# Fitting a nanobody to a DUF5659 protein

How can one binder suit a surface where oily strands lie beside loops rich in charged residues? Burying nonpolar side chains is favorable, but covering a charge or a backbone polar group costs its contact with water. This is the problem posed by our target, a DUF5659 domain-containing protein from Thermodesulfobacteriota. All structures here are models, and every effect on binding is a prediction drawn from them.

Target sequence: MEPQWLYTQLSIVAERLGIALLETNLKHEKPPVKSGICKIGRRYIVITDRQDPIEKRIDLLASCLKLHDLNHVYLLPKIRDFLDRQ

Starting nanobody: EVQLVESGGGLVQPGGSLRLSCAASGFTGSSLFMAWFRQAPGKEREGVSGIITSTGSTYYADSVKGRFTISSDNAKNTVYLQMNSLRPEDTAVYYCARRGRDDSSGYPGWISFYWGKGTLVTVSS

Structure prediction before any mutation:
Amino acid sequence: MEPQWLYTQLSIVAERLGIALLETNLKHEKPPVKSGICKIGRRYIVITDRQDPIEKRIDLLASCLKLHDLNHVYLLPKIRDFLDRQ
Amino acid sequence: EVQLVESGGGLVQPGGSLRLSCAASGFTGSSLFMAWFRQAPGKEREGVSGIITSTGSTYYADSVKGRFTISSDNAKNTVYLQMNSLRPEDTAVYYCARRGRDDSSGYPGWISFYWGKGTLVTVSS
Repeated sequence: MEPQWLYTQLSIVAERLGIALLETNLKHEKPPVKSGICKIGRRYIVITDRQDPIEKRIDLLASCLKLHDLNHVYLLPKIRDFLDRQ
Repeated sequence: EVQLVESGGGLVQPGGSLRLSCAASGFTGSSLFMAWFRQAPGKEREGVSGIITSTGSTYYADSVKGRFTISSDNAKNTVYLQMNSLRPEDTAVYYCARRGRDDSSGYPGWISFYWGKGTLVTVSS
């Protein structure tokens, strides 16, 4: 499965679920900061580092998606299979 | 070296207003995400409001939407929480938070924060 395509598909699902996805450059921050997930009220915010490998950004975004009830969300079979493996 | 200092807490009657401030120091680079959390006695700390300082995008818990307003002054490295129409349920210690390094959090991928010491808000008649 092509990683950029996968990331794009996961981003589309995140947008439909109201997840805020923030793509930033974190390596020049002092003190050092890390990408990750946080929650404000019912809304999740995912902060990614553009300088991380795409596989790492995919895994982070997938982790946030799995915190949601996906039973009522249509997912392409490949995407549902991917998320089930996480 | 790094420090977040909250101020503006206090005792207020229901329906009143308070303005919290959080001054950040010891950080270099752009502050991208800052937030207010609160913790009432016997409860877990919960996110109240957040702001992306570069774009001005804001986020609120449903329980405070329409009553609370987060804002930032990037030149002063300061975020504010204007709290209007306060209710007894808003009673808590309010913490300023800035996105921090990944420390051992217990759940992979969750952001750790640098935390202030907190400022107590009591809403009582």

Numbering runs sequentially along each chain, without an antibody scheme. Each round alters the parent sequence, the best design so far, and is compared with it. The starting nanobody has no reliably modelled binding position.

## Round 1: Phe33→Leu/Gly100→Tyr

Predicted binding is weaker with this pair, which shrinks a CDR1 side chain and adds a ring to CDR3. Neither parent nor variant docks reliably, so contacts offer no explanation. Both substitutions are dropped.

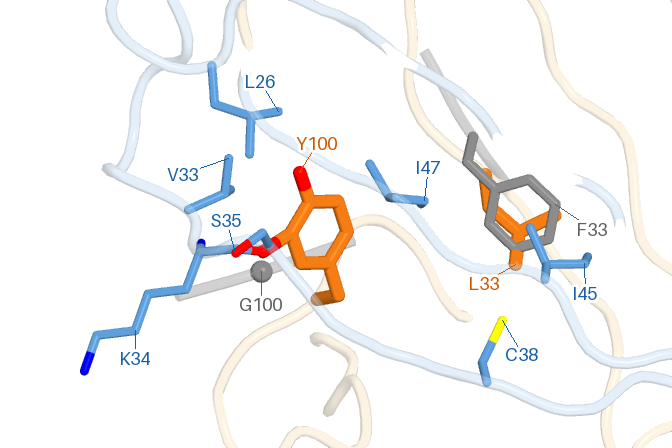
Phe33→Leu/Gly100→Tyr near target Val33, Lys34 and Cys38, with old side chains gray, new ones orange and target residues blue. Throughout, dashed lines are the polar contacts of just the one model drawn; the text counts only contacts that most of the models share.

## Round 2: Trp110→Phe

A smaller aromatic ring at this CDR3 position leaves expected affinity about the same. The placement remains uncertain, so we learn little about the ring's role, and Trp110 stays.

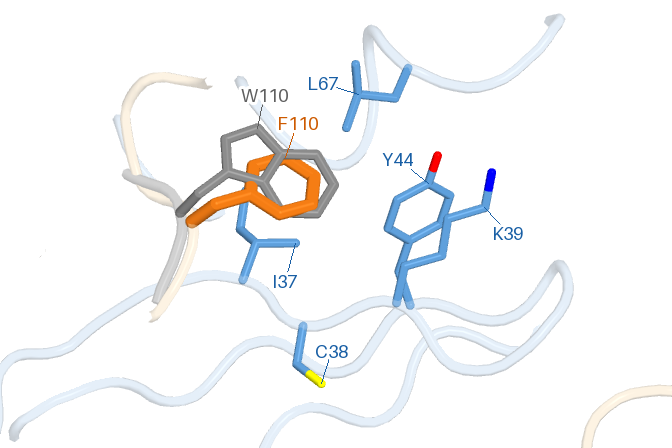
Trp110→Phe with target Ile37, Tyr44 and Leu67.

## Round 3: Gly109→Glu/Ile111→Met

These CDR3 substitutions are expected to enhance affinity. A well-defined complex now appears, in which both new residues form backbone hydrogen bonds with the backbone of target Ile37. Glu109 also rests against target Leu60, while Met111 covers Gly36, Ile37, Cys38 and Ile47.

CDR3 seems to pair with a target strand, with flexible methionine fitting the adjacent nonpolar surface. Their separate contributions are unknown, and both enter the parent sequence.

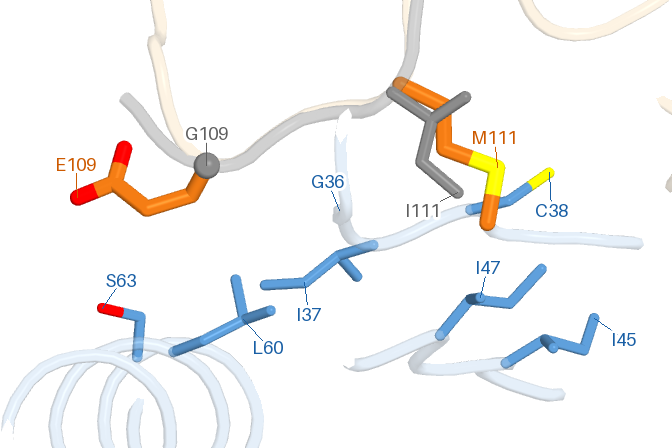
Gly109→Glu/Ile111→Met with target Ile37, Cys38, Ile47 and Leu60.

## Round 4: Gly50→Glu/Phe113→Met

The modelled interaction gets much weaker, and the complex loses its definition. In the parent, CDR2 Gly50 grazes target Ile40 and CDR3 Phe113 lies against Cys38. A charge beside isoleucine could be costly, as could losing the ring. Neither change is kept.

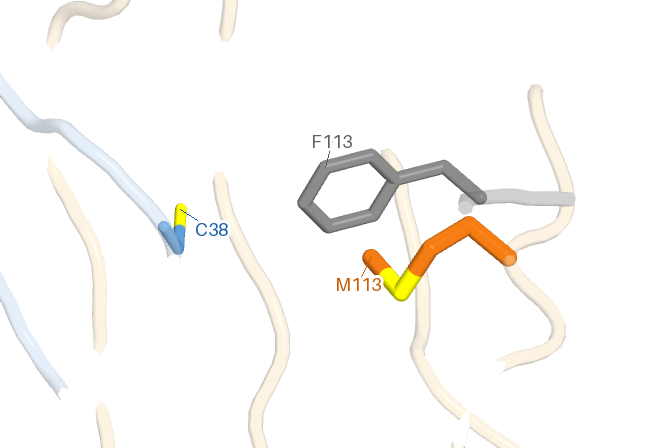
Phe113→Met by target Cys38, with the variant overlaid on the parent's pose.

## Round 5: Trp110→Tyr/Met111→Ile

This CDR3 pair is predicted to impair binding and is discarded. The parent's Trp110 spans target Ile37, Cys38, Tyr44 and Leu67, next to the patch under Met111. The variant has no dependable placement. A smaller ring and a shorter, branched neighbor may cover this surface less well.

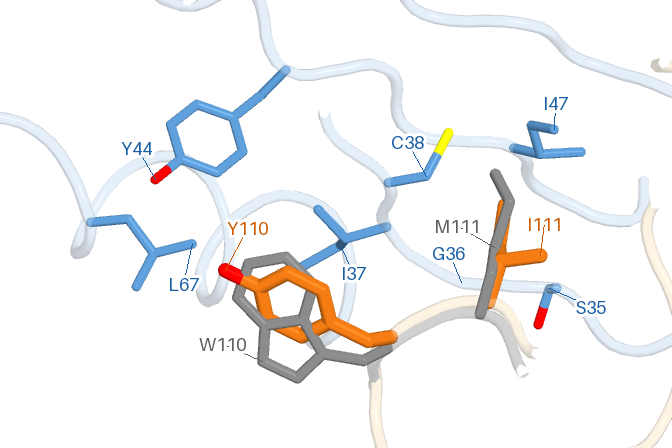
Trp110→Tyr/Met111→Ile with target Ile37, Cys38, Tyr44 and Leu67.

## Round 6: Gly29→Pro/Phe33→Tyr

Expected affinity falls sharply with these CDR1 substitutions, so the parent stands. Its Gly29 only brushes target Glu29, whereas Phe33 sits on Cys38, Ile45 and Ile47. The variant cannot be placed with confidence. Proline may restrict the loop, or tyrosine's hydroxyl may suit the oily patch poorly.

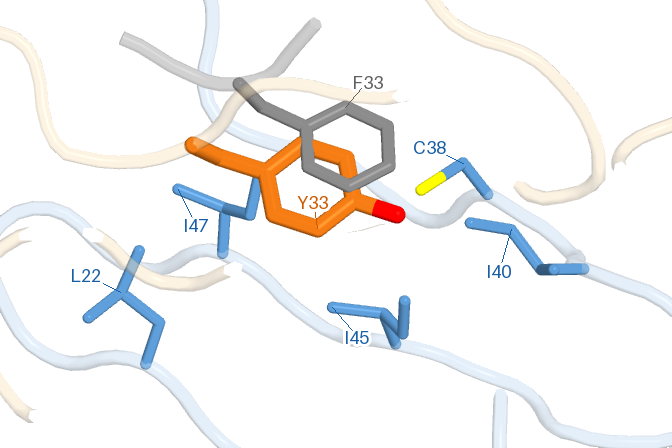
Phe33→Tyr with target Cys38, Ile45 and Ile47.

## Round 7: Tyr59→Leu/Pro108→Met

Predicted binding hardly changes. In CDR2, Leu59 keeps tyrosine's contacts with target Ile40 and Ile45 and trades Ala20 for Arg43, suggesting that an aliphatic group can serve here. In CDR3, Met108 loses proline's backbone hydrogen bond to target Lys34 and just reaches Leu67. Gains and losses may cancel, and the pair is not adopted.

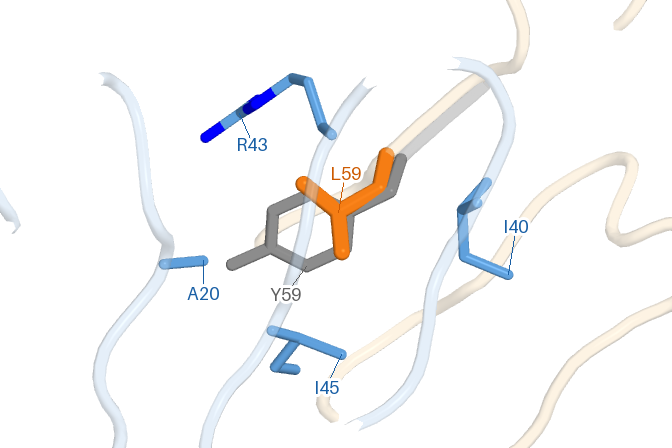
Tyr59→Leu with target Ala20, Ile40, Arg43 and Ile45.

## Round 8: Gly100→Ile/Glu109→Phe

Two larger hydrophobic residues in CDR3 are expected to reduce affinity. The parent's Gly100 skims target Pro32, Val33 and Lys34, and Glu109 bonds to the Ile37 backbone. No reliable arrangement survives, perhaps because bulk obstructs the close approach of the backbones. The parent is retained.

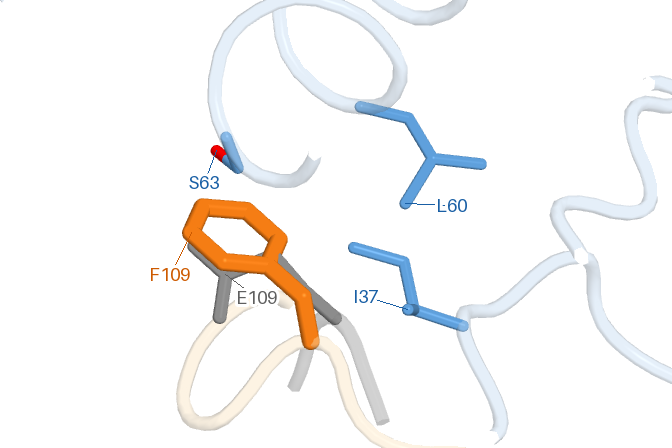
Glu109→Phe with target Ile37, Leu60 and Ser63.

## Round 9: Arg99→Ile

This single CDR3 substitution is predicted to improve binding greatly. Ile99 keeps arginine's contact with target Val33 but gives up its salt bridge to Glu29. Nearby, binder Arg101 settles against Val33 and Lys34, and the Trp110 backbone bonds to Lys34. Binder Asp102 loses its salt bridge to Lys34, and Glu109 leaves Leu60.

Salt bridges must repay the cost of shedding water, so losing them need not hurt. A compact, uncharged side chain probably lets this loop seat better. Ile99 is carried forward.

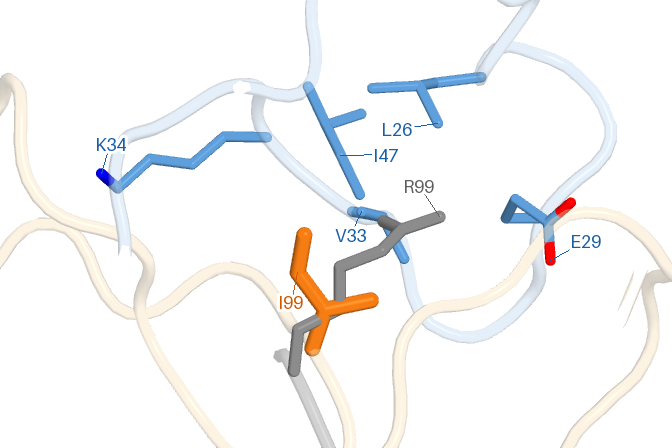
Arg99→Ile with target Glu29, Val33, Lys34 and Ile47.

## Round 10: Phe33→Tyr/Phe113→Tyr

Adding a hydroxyl to each ring makes predicted binding far weaker. Tyr33 shifts from target Cys38 and Ile47 toward Ile40, and Tyr113 retains only a glancing contact with Cys38. Binder Gly100 and Arg101 lose backbone bonds to target Lys34 and Pro32. Polar tips may fit this nonpolar region badly, unsettling CDR3. Both phenylalanines stay.

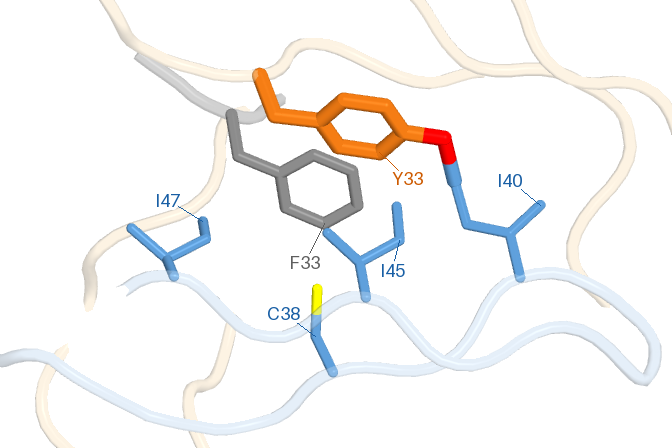
Phe33→Tyr with target Cys38, Ile40, Ile45 and Ile47.

## Round 11: Ile99→Phe/Met111→Ile

Here the modelled interaction gets far weaker. Phe99 contacts target Ile47 instead of Val33. Ile111 preserves the Ile37 backbone bond but lacks methionine's reach to Ile45, and binder Arg101 comes away from target Pro32. All the exchanged residues are hydrophobic, which points to shape as the problem. The pair is set aside.

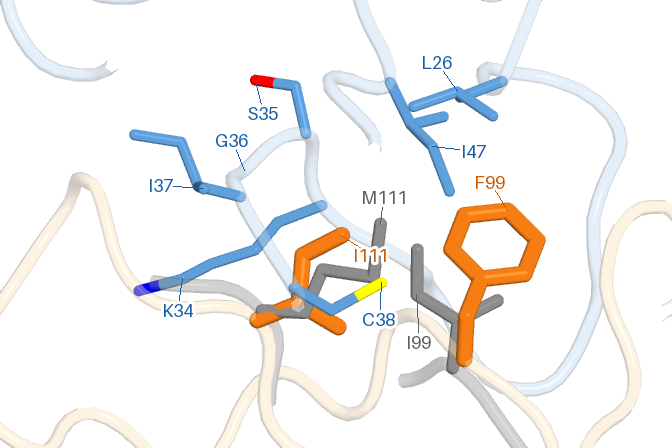
Ile99→Phe/Met111→Ile with target Ile37, Cys38 and Ile47.

## Round 12: Gly29→Val/Gly50→Tyr

Replacing these glycines is expected to reduce affinity greatly. Val29 loses glycine's faint contact with target Glu29. Tyr50 gains contacts with Ile40, Arg43 and Ile45, including a hydrogen bond to Arg43. However, binder Tyr59 leaves Ala20 and Ile45, and Thr28 loses its backbone bond to target Lys30. The new contacts may displace better ones, and the glycines remain.

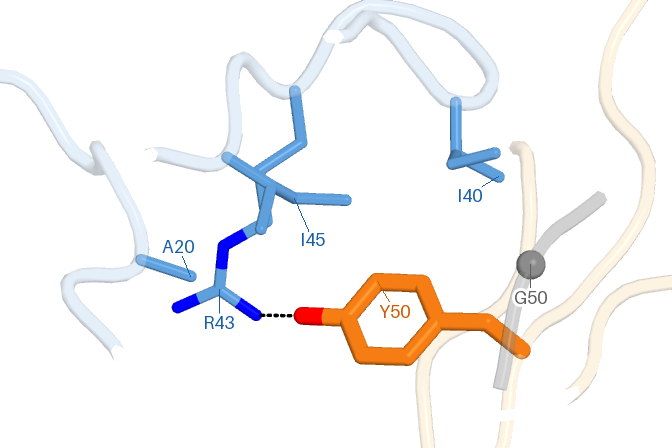
Gly50→Tyr with target Ala20, Ile40, Arg43 and Ile45.

## Round 13: Ser30→Tyr/Gly100→Ala

Predicted binding is weaker, so neither substitution advances. CDR1 Tyr30 only grazes target Glu29, as serine does, and Ala100 keeps the backbone bond with Lys34. Binder Leu32 even gains contact with target Ile47. These contacts do not account for the decline.

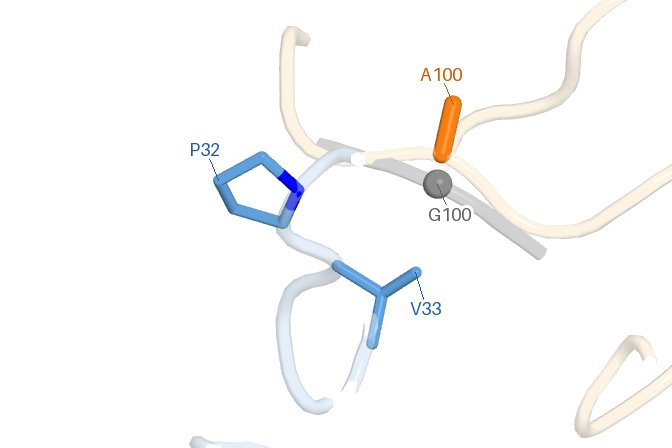
Gly100→Ala with target Pro32 and Val33.

## Round 14: Tyr107→Gly/Ser112→Ala

Trimming these CDR3 side chains is predicted to improve binding. Tyr107 has no persistent target partner, while Gly107 lightly touches target Lys34, as both Ser112 and Ala112 do. Binder Leu32 gains target Val33, but Arg101 loses both Val33 and its Pro32 backbone bond. The contacts give no clear reason, though the loop may adopt its bound shape more easily. Both changes join the parent sequence.

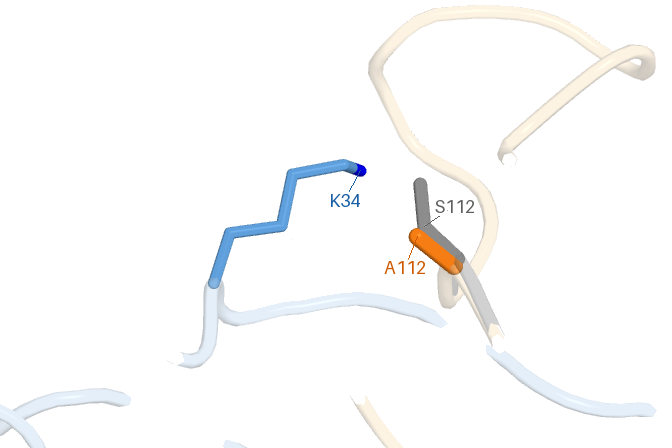
Ser112→Ala with target Lys34.

## Round 15: Gly26→Leu/Gly50→Tyr

The modelled interaction becomes much weaker. CDR1 Leu26, like glycine, merely brushes target Lys30 and Pro31. Tyr50 again meets Ile40 and Ile45 and bonds to Arg43, while binder Tyr59 again leaves Ala20 and Ile45. The repetition suggests crowding between the two tyrosines, although Tyr50 is never tested alone. The pair is rejected.

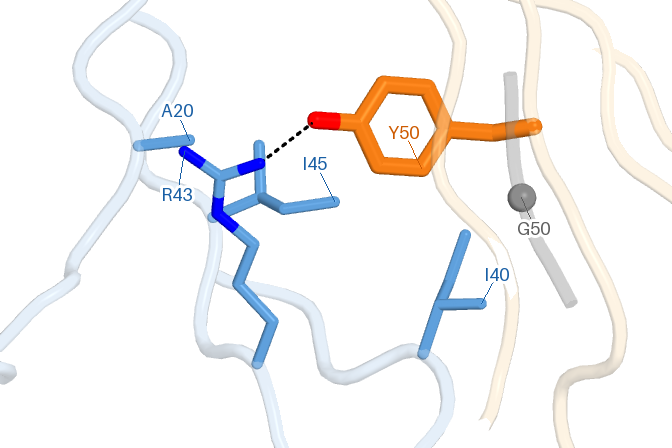
Gly50→Tyr with target Ile40, Arg43, Ile45 and Ala20.

## Round 16: Met34→Ala/Ile99→Gln

Expected affinity is essentially unchanged. Neither residue at CDR1 position 34 holds a lasting target contact. Gln99 keeps target Val33, loses Ile47 and hydrogen-bonds to the Lys34 backbone, while binder Arg98 loses its salt bridge to Glu29. Position 99 thus appears to accept a neutral polar group, at least alongside Ala34. The parent stays.

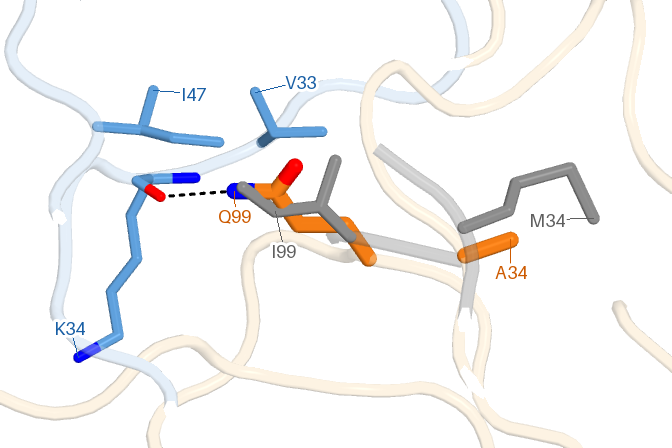
Met34→Ala/Ile99→Gln with target Val33, Lys34 and Ile47.

## The resulting design

The best design comes from round 14 and carries Arg99→Ile/Tyr107→Gly/Gly109→Glu/Ile111→Met/Ser112→Ala, all in CDR3. Its predicted binding is far stronger than the starting nanobody's, and its interface is modelled with confidence.

Final sequence: EVQLVESGGGLVQPGGSLRLSCAASGFTGSSLFMAWFRQAPGKEREGVSGIITSTGSTYYADSVKGRFTISSDNAKNTVYLQMNSLRPEDTAVYYCARIGRDDSSGGPEWMAFYWGKGTLVTVSS

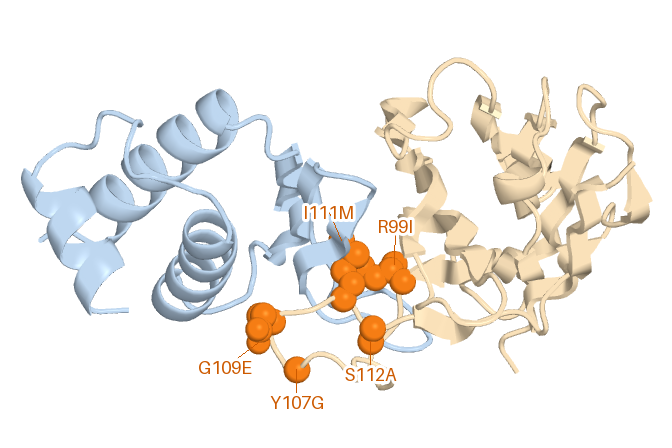
The final complex, with the target pale blue, the binder pale orange and side chains that differ from the start as orange spheres.

## What this target wants

The predictions favor a CDR3 that pairs backbone to backbone with the target, through Gly100 at target Lys34 and through Glu109 and Met111 at target Ile37. Around these bonds they favor well-fitted nonpolar side chains: flexible Met111 across target Cys38, Ile45 and Ile47, broad Trp110 against Tyr44 and Leu67, and Phe33 and Phe113 beside Cys38.

Binder position 99, next to target Val33, does best with a medium-sized, uncharged residue, and Arg99→Ile is the only gain traced to one substitution. Small residues are favored as a pair at 107 and 112. Tyr59 covers target Ile40 and Ile45, where leucine may also serve. Binder Arg98 and Asp62 supply salt bridges to target Glu29 and Arg42, though neither is tested directly.

The models argue against arginine at 99. More tentatively, because the evidence comes from paired substitutions, they disfavor hydroxyls on rings 33 and 113, isoleucine at 111, and replacing glycines 29, 50 and 100. An added contact is worth judging by what it displaces elsewhere in the interface.